The target is a bacterial protein annotated as containing a LexA repressor DNA-binding domain, and the binder is an antibody Fv.

Target sequence: MNLSAAQNDALKWLRERGGDGCFDNNGIVLAGGETAPIMRATWNALRDLGLIEFYNPRPDRKGRGRIRIAQSQAAGV

Starting heavy and light chains: VH: EVQLVESGGGLVQPGGSLRLSCAASGFTSNLGSIHWVRKAPGKGLEWVARIYTSEGKTRYADSVKGRFTISADTSKNTAYLQMNSLRAEDTAVYYCSRQVYNYNYKRDYWGQGTLVTVSS VL: DIQMTQSPSSLSASVGDRVTITCRASQDIDDEIAWYQEKPGKAPKLLIYSEYTQWSGVPSRFSGSRSGTDFTLTISSLQPEDFATYYCQQFFDEHHTFGQGTKVEIK

The predicted pose of the binder on its target:
């Protein structure tokens, strides 16, 4: 899979901070006590590739909620 | 086998210095994030410092800021905690920890702890 | 600093009991909380991170929940090996503060 430098940086950034974070009201990702220097378009592209998930949407954050590294769907592996 | 090993603890007088090491072995990825957590006698866990090694970003508890410095040498897979101007209240067992997150599992790793005693 | 106020400070319970431990955050921290178990002479062990989902190798009897700024760790059926001190930790801000701990004693 050929990822852009920005996409690789985003995955590394999130993995280093627990692999799980939240969106603030401006759509910026927070994890590990820090704000991500990653554009929203990069997160959207990673979601479209199935490498990250958006979950637990919240009305007060334009439905964004939380973000995480996508989990394996294979049973028992 | 995956492990973290702390070293460098010991007895030191107030105002003295120690350098703790947290050596990582058996991991397949870069050092990642490293946290130092301490437990003083009769007290609970206290977060001390952390480093996100990909960027060299550091943060410290207020109780140690300006006295302690966390660093990492990725070529040696080792993180350090330089402790200066030590005080009696810094007496504790010091642990380093790391979390590994990938597709198939989430794991935390802790060293065995190293004792620092600050006493006149 | 964000303060994590943990209660009770200690409790005694019998094997098979449902045990709950509460942490209150001094401000909104979203779900940026972790729960740890510490046994005498051993390094702490992460139980739950963010999503209230068990970390790898953690028994299913451990679960987390949230109501506003009140966070709860539940042990659904206490076992003898669950004698330990439990801590919450927030990682919403830069200081990653622990609660004071709750000692669980088996009757």

The site takes in a helix from Lys12 to Arg17, strands bearing Asp20, Cys22, Leu30, Arg66 and Ile69, and loops around Gly18, Gly32–Glu34, Asn56–Arg61 and Gln71. Numbering runs sequentially along each chain, and antibody residues are marked heavy or light. All structures and binding effects here are computed and await experimental testing. Each trial modifies the best design so far.

Problem 1. Light Asp31, in CDR-L1, packs against target Arg66. How does D31Y affect the predicted favourability of binding?

Solution. It goes up, and the mutation is kept. Tyrosine also packs on target Arg66, which gains a hydrogen bond from light Ser50. An aromatic ring probably offers the arginine a broader surface to rest against.

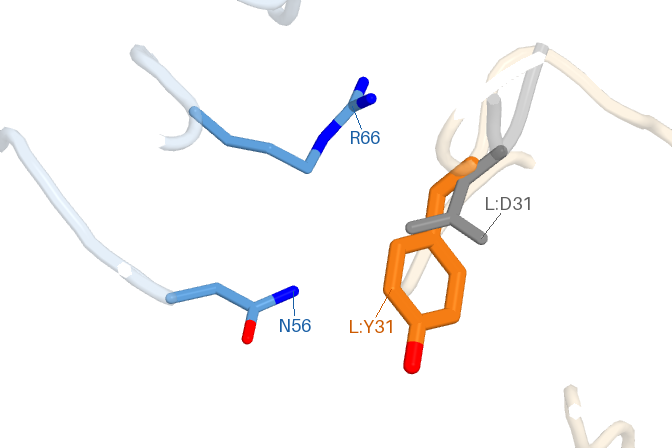
Light D31Y near target Asn56 and Arg66, with the old side chain gray, the new one orange and target residues blue. Each close-up shows one of several predicted models, with close polar atoms joined by dashes; the text counts only contacts that most of the models share.

Problem 2. Light Asp93, in CDR-L3, grazes target Gly33. Would D93N leave predicted binding unaffected?

Solution. Yes, essentially, so it is not adopted. Asparagine only brushes target Gly32 and Gly33, and heavy Tyr52 stops packing on target Glu34. The charge at this peripheral position seems dispensable.

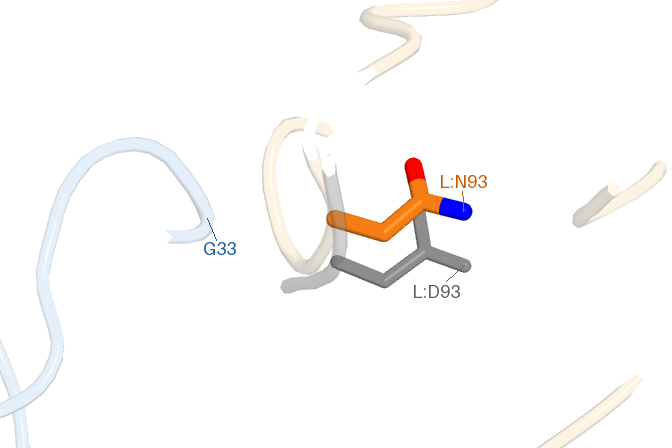
Light D93N beside target Gly33.

Problem 3. Heavy Ser33 hydrogen-bonds to the target Glu16 backbone, and heavy Tyr103 skims the target's tail. Light Asp28 forms salt bridges with target Arg58 and Arg61, while light Tyr52 packs on and hydrogen-bonds to target Gln71. Is predicted binding better or worse with heavy S33R + heavy Y103E + light D28N + light Y52T?

Solution. Far worse, and no reliable complex emerges. Crowding by the arginine or loss of the salt bridges could contribute, but no single mutation can be blamed.

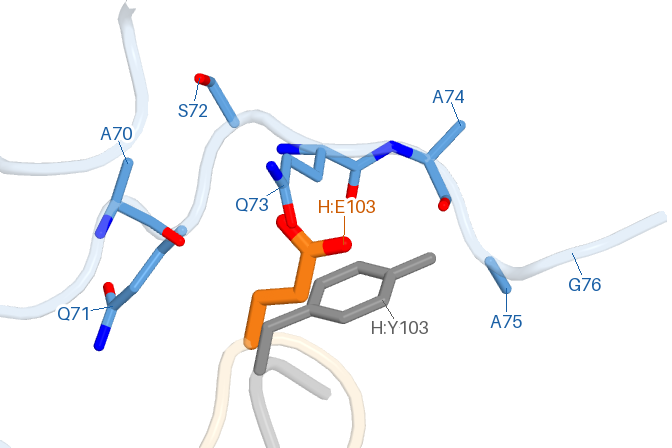
Heavy Y103E, overlaid on the earlier design's pose, near target Ala70 through Gly76.

Problem 4. Light Phe92, in CDR-L3, rests on target Leu30. What does F92L do to predicted binding?

Solution. Very little, and phenylalanine stays. Leucine makes only glancing contact with target Leu30 and Gly33, suggesting that close packing here contributes little.

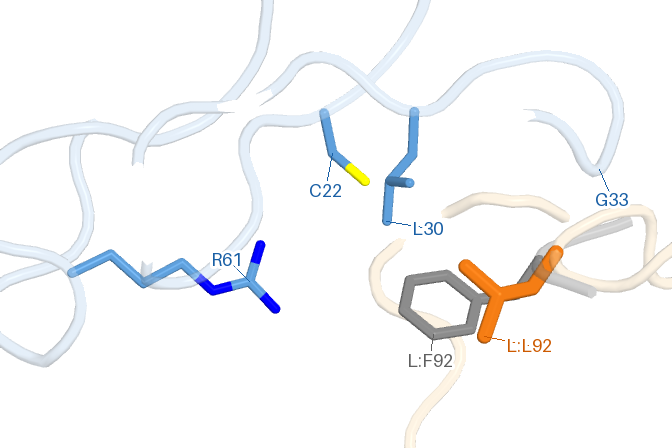
Light F92L among target Cys22, Leu30, Gly33 and Arg61.

Problem 5. Light Ser50, in CDR-L2, hydrogen-bonds to target Asp20 and Arg66. Is it true that S50D would leave predicted binding unchanged?

Solution. No, it drops sharply. The hydrogen bonds give way to a negative charge beside target Asp20, and repulsion probably explains why the pose shifts. Heavy Asn102 picks up contacts, but heavy Ser33, Arg50 and Tyr52 lose their links to target Glu16, Glu34 and Gly32, respectively.

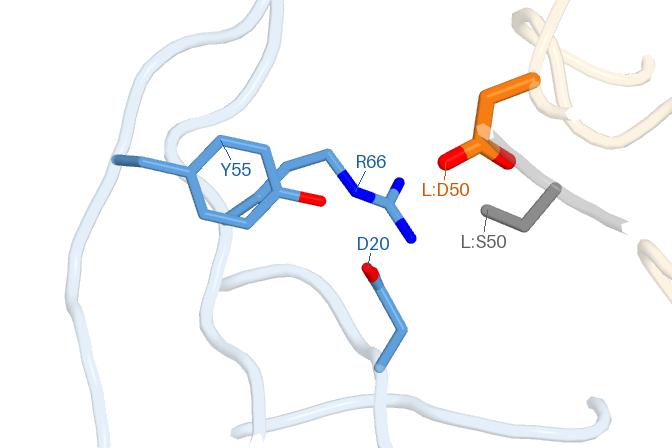
Light S50D with target Asp20, Tyr55 and Arg66.

Problem 6. Light Phe91, in CDR-L3, shares a backbone-to-backbone hydrogen bond with target Gly33. Does F91N make modelled binding better or worse?

Solution. Neither, so it is set aside. The bond survives, as it needs no particular side chain, although light His96 loses its hydrogen bond to target Gly32.

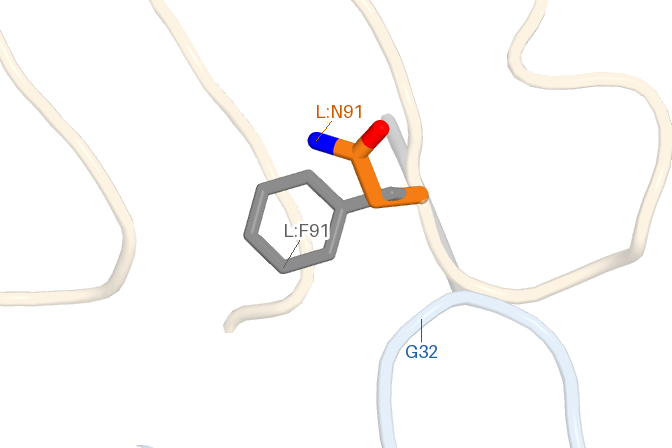
Light F91N near target Gly32.

Problem 7. Heavy Tyr52, in CDR-H2, packs on target Glu16, Arg17 and Glu34 and hydrogen-bonds to the Gly32 backbone. How does predicted binding respond to Y52W?

Solution. It falls steeply, with no dependable pose. Tryptophan is aromatic too, but it is bulkier and lacks the hydroxyl, so it probably cannot reproduce tyrosine's fit.

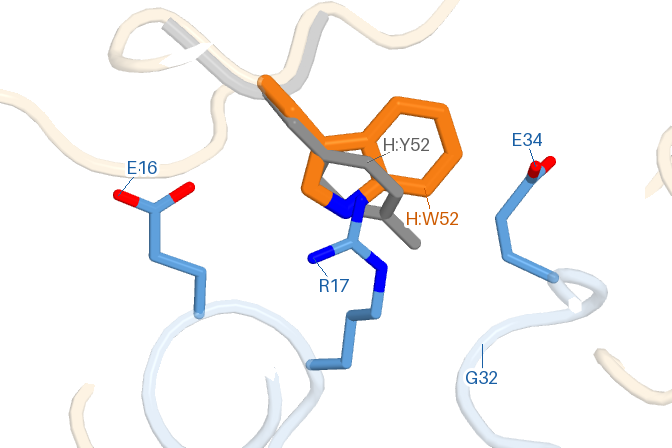
Heavy Y52W amid target Glu16, Arg17, Gly32 and Glu34.

Problem 8. Heavy Tyr52 lies against target Arg17 as well as Glu16 and Glu34. Would Y52E leave predicted binding intact?

Solution. No, it is much weaker, and again the placement is uncertain. Any attraction to the arginine is probably outweighed by losing the ring and adding negative charge near the glutamates.

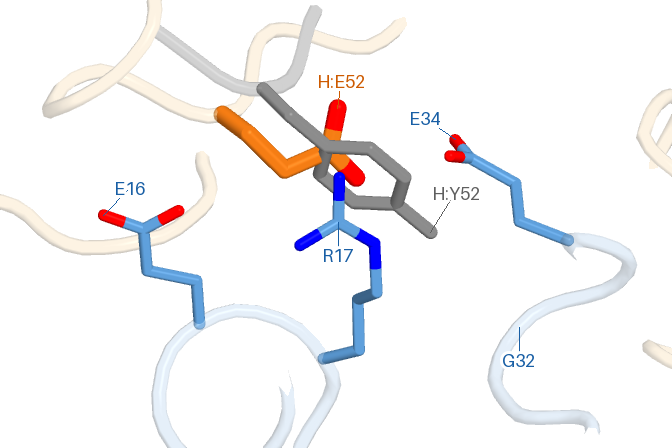
Heavy Y52E amid target Glu16, Arg17, Gly32 and Glu34.

Problem 9. Light Tyr49, a framework residue, packs on target Gly18. Is Y49R expected to bind better or worse?

Solution. Better, and it is carried forward. Arginine trades that packing for a hydrogen bond to the target Arg17 backbone. A long, positive donor plausibly suits the carbonyls exposed at the end of a helix.

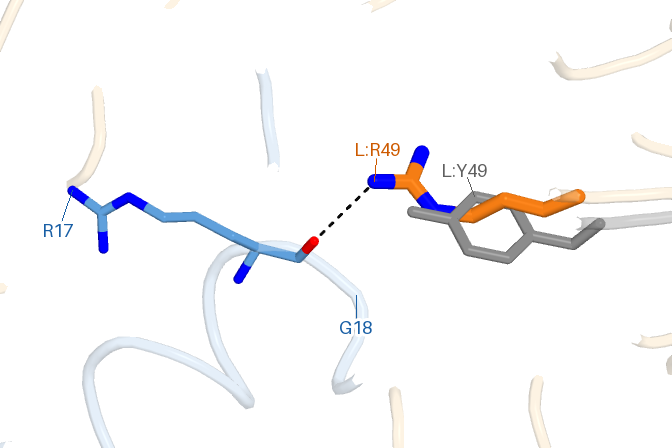
Light Y49R beside target Arg17 and Gly18.

Problem 10. Light Glu51, in CDR-L2, hydrogen-bonds to target Asn56. How does E51T affect predicted binding?

Solution. It is about the same, and glutamate stays. Threonine makes no lasting contact and the pose shifts. Light Asp28 and Asp30 lose salt bridges to target Arg61, while new hydrogen bonds from heavy Tyr103 to target Ser72 and from light Asp30 to target Arg64 may compensate.

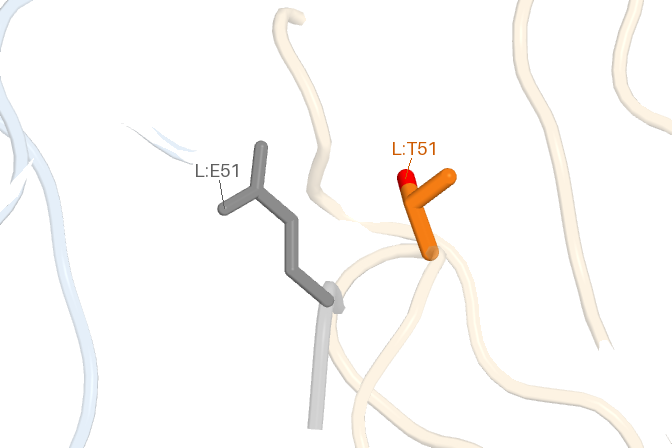
Light E51T, with the old binder overlaid on the new pose and no target residue near enough to draw.

Problem 11. Heavy Tyr52 spans the target's helix and its Gly32–Glu34 loop. Would Y52L leave computed binding unaffected?

Solution. No, it drops a long way. Leucine packs only on target Arg17, and heavy Ser33 loses its bond to target Glu16. Heavy Arg50 and Arg59 gain links to target Gly32 and Glu34, but a shorter, purely hydrophobic side chain apparently cannot bridge helix and loop.

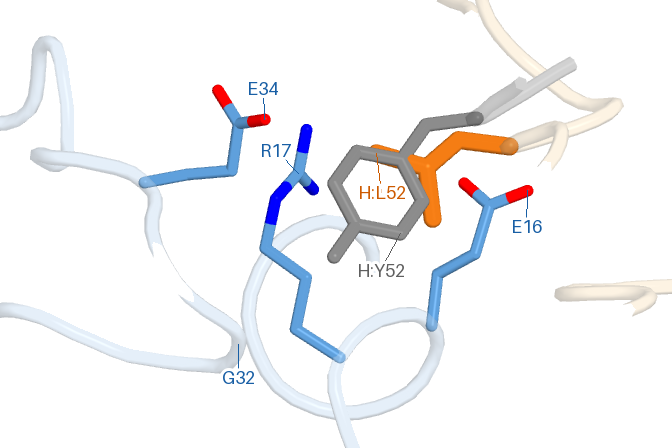
Heavy Y52L with target Glu16, Arg17, Gly32 and Glu34.

Problem 12. Heavy Tyr52 combines packing with a hydrogen bond to target Gly32. Is predicted binding better or worse with Y52N?

Solution. Much worse. Asparagine hydrogen-bonds to target Glu16 instead, while heavy Thr53 and Ser54 lose their backbone bonds to that residue. Taken together, the substitutions suggest that this position needs tyrosine's particular shape and polar tip.

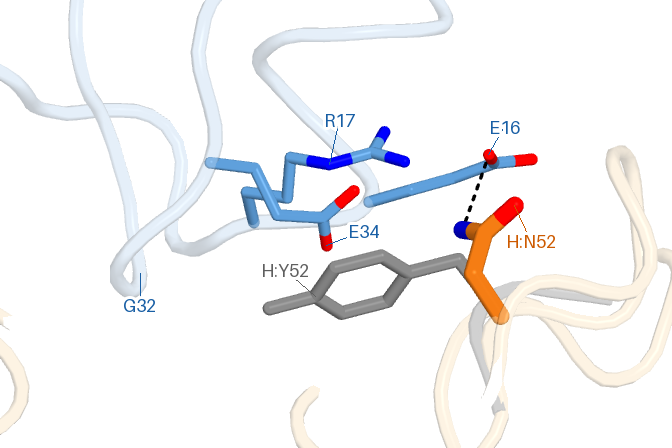
Heavy Y52N with target Glu16, Arg17, Gly32 and Glu34.

Problem 13. Light Glu51 still hydrogen-bonds to target Asn56. What happens to predicted binding with E51A?

Solution. It holds level, and the mutation is not kept. Alanine has no steady partner, and minor contacts come and go elsewhere. As with threonine, the bond to target Asn56 appears expendable.

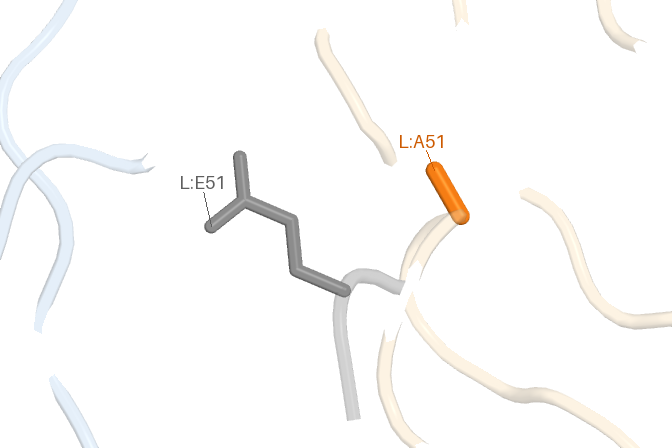
Light E51A, with the old binder overlaid on the new pose and no target residue within drawing range.

Problem 14. Light Tyr31 packs on target Arg66. With light Arg49 now present, would Y31D leave predicted binding unchanged?

Solution. No, it falls substantially. Aspartate forms a salt bridge with target Arg58 but gives up the packing on target Arg66. This agrees with the first trial: the ring seems worth more here than a complementary charge.

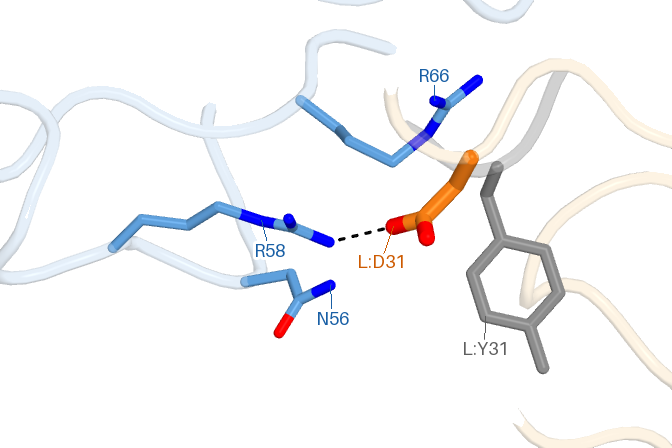
Light Y31D near target Asn56, Arg58 and Arg66.

Problem 15. Heavy Tyr103, in CDR-H3, now packs on target Ala74 and Ala75. Does Y103N leave modelled binding better or worse?

Solution. About equal, so tyrosine remains. Asparagine lightly touches target Arg15 and Ile69 through Gln71, and heavy Tyr101 gains a hydrogen bond to the Ile69 backbone. Packing on the target's tail seems to add little.

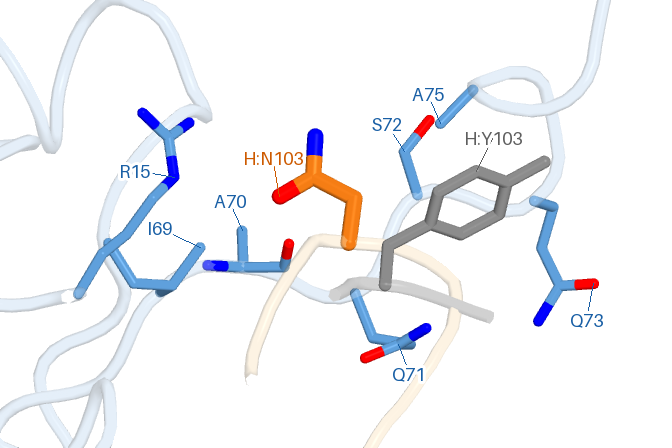
Heavy Y103N near target Arg15, Ile69 through Gln73, and Ala75.

Problem 16. Heavy Tyr52 contacts the target's helix and Gly32 loop, and heavy Lys57 pairs with target Glu34. Light Asp28 pairs with target Arg61, and light Arg49 bonds to the target Arg17 backbone. How does heavy Y52G + heavy K57E + light D28W + light R49Y affect predicted binding?

Solution. It goes far down, and no trustworthy pose results. Removing heavy Tyr52 might suffice, but the set also puts an acid by target Glu34, removes a salt bridge to Arg61 and undoes an earlier gain. These effects cannot be separated.

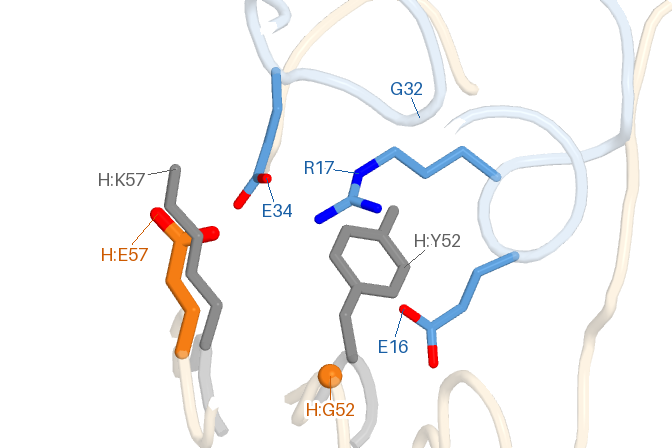
Heavy Y52G + K57E, overlaid on the earlier design's pose, with target Glu16, Arg17, Gly32 and Glu34.

Problem 17. Heavy Glu55 pairs with target Arg17 while lying near Glu16, and heavy Tyr101 packs on target Gly18. Light Phe92 rests on target Leu30, and light Glu94 grazes target Gly33. Would heavy E55D + heavy Y101W + light F92Y + light E94K leave predicted binding unaffected?

Solution. No, it rises, and all four are kept. Heavy Trp101 packs across target Arg15, Gly18, Gly19 and Ile69 and makes a backbone hydrogen bond with Arg15, while the other replacements retain their predecessors' contacts. Heavy Arg59 gains a salt bridge to target Glu34, and heavy Val100 packs on target Glu16. The broader ring is a plausible cause, though it is not tested alone.

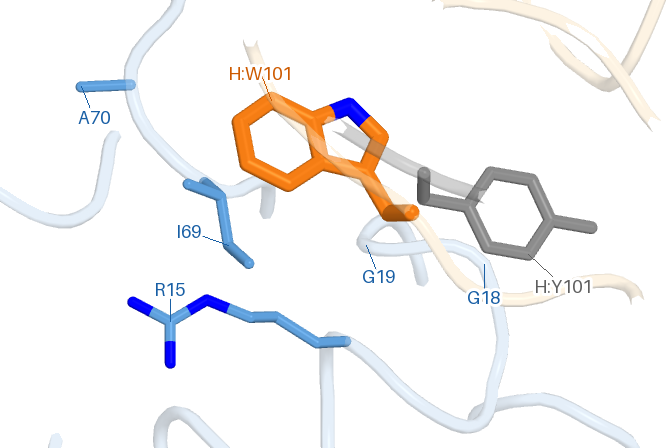
Heavy Y101W against target Arg15, Gly18, Gly19, Ile69 and Ala70.

Problem 18. Heavy Ser33 and Thr53 hydrogen-bond to target Glu16, and heavy Tyr103 to target Gln71. Light Asp30 packs on target Cys22 and forms salt bridges with target Arg58 and Arg66. Is predicted binding better or worse with heavy S33L + heavy T53S + heavy Y103W + light D30T?

Solution. Far worse. Heavy Leu33 hardly meets target Glu16, heavy Ser53 has no stable contact, heavy Trp103 packs on target Ile69 instead, and light Thr30 keeps only the Cys22 packing. The lost polar bonds probably matter, but their individual shares are unknown.

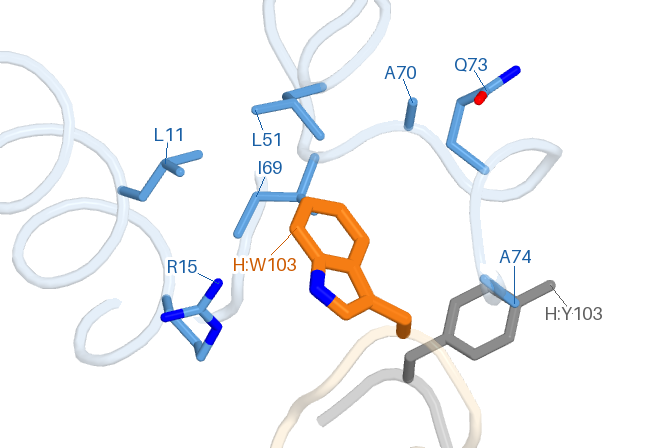
Heavy Y103W near target Leu11, Arg15, Leu51, Ile69, Ala70, Gln73 and Ala74.

The best design overall comes from trial 17. It carries heavy E55D + Y101W and light D31Y + Y49R + F92Y + E94K, and is predicted to bind far better than the start, with a confidently modelled interface.

Final heavy and light chains: VH: EVQLVESGGGLVQPGGSLRLSCAASGFTSNLGSIHWVRKAPGKGLEWVARIYTSDGKTRYADSVKGRFTISADTSKNTAYLQMNSLRAEDTAVYYCSRQVWNYNYKRDYWGQGTLVTVSS VL: DIQMTQSPSSLSASVGDRVTITCRASQDIDYEIAWYQEKPGKAPKLLIRSEYTQWSGVPSRFSGSRSGTDFTLTISSLQPEDFATYYCQQFYDKHHTFGQGTKVEIK

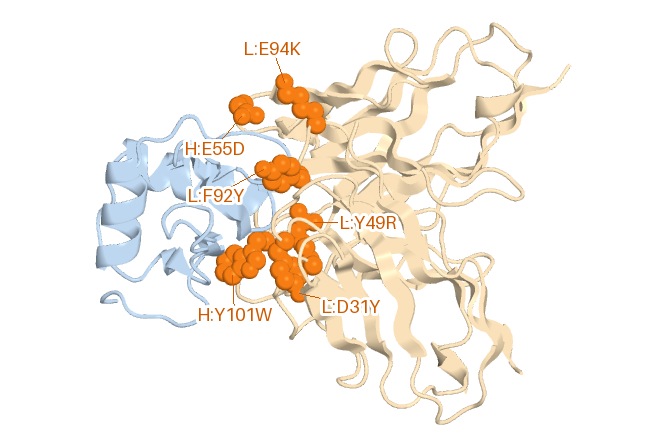
The final complex, with the target pale blue, the binder pale orange and side chains that differ from the start as orange spheres.

For this target, the predictions most clearly favour tyrosine at heavy 52, bridging the helix and the Gly32 loop. They also favour an aromatic ring at light 31 against target Arg66, arginine at light 49 by the helix end, and a small neutral hydrogen-bonding residue at light 50.

Other features belong to the best model but are not isolated by any trial. Tryptophan at heavy 101 covers the Gly18–Gly19 turn, and small hydroxyl residues at heavy 33, 53 and 54 hold target Glu16. Basic residues at heavy 50, 57 and 59 surround target Glu34, while acids at heavy 55 and light 28, 30 and 32 meet the target's arginines.

Light 51, 91, 92 and 93 and heavy 103 tolerate the single mutations tried. The predictions argue against replacing heavy Tyr52, placing an acid at light 50 beside target Asp20, or trading the ring at light 31 for a salt bridge.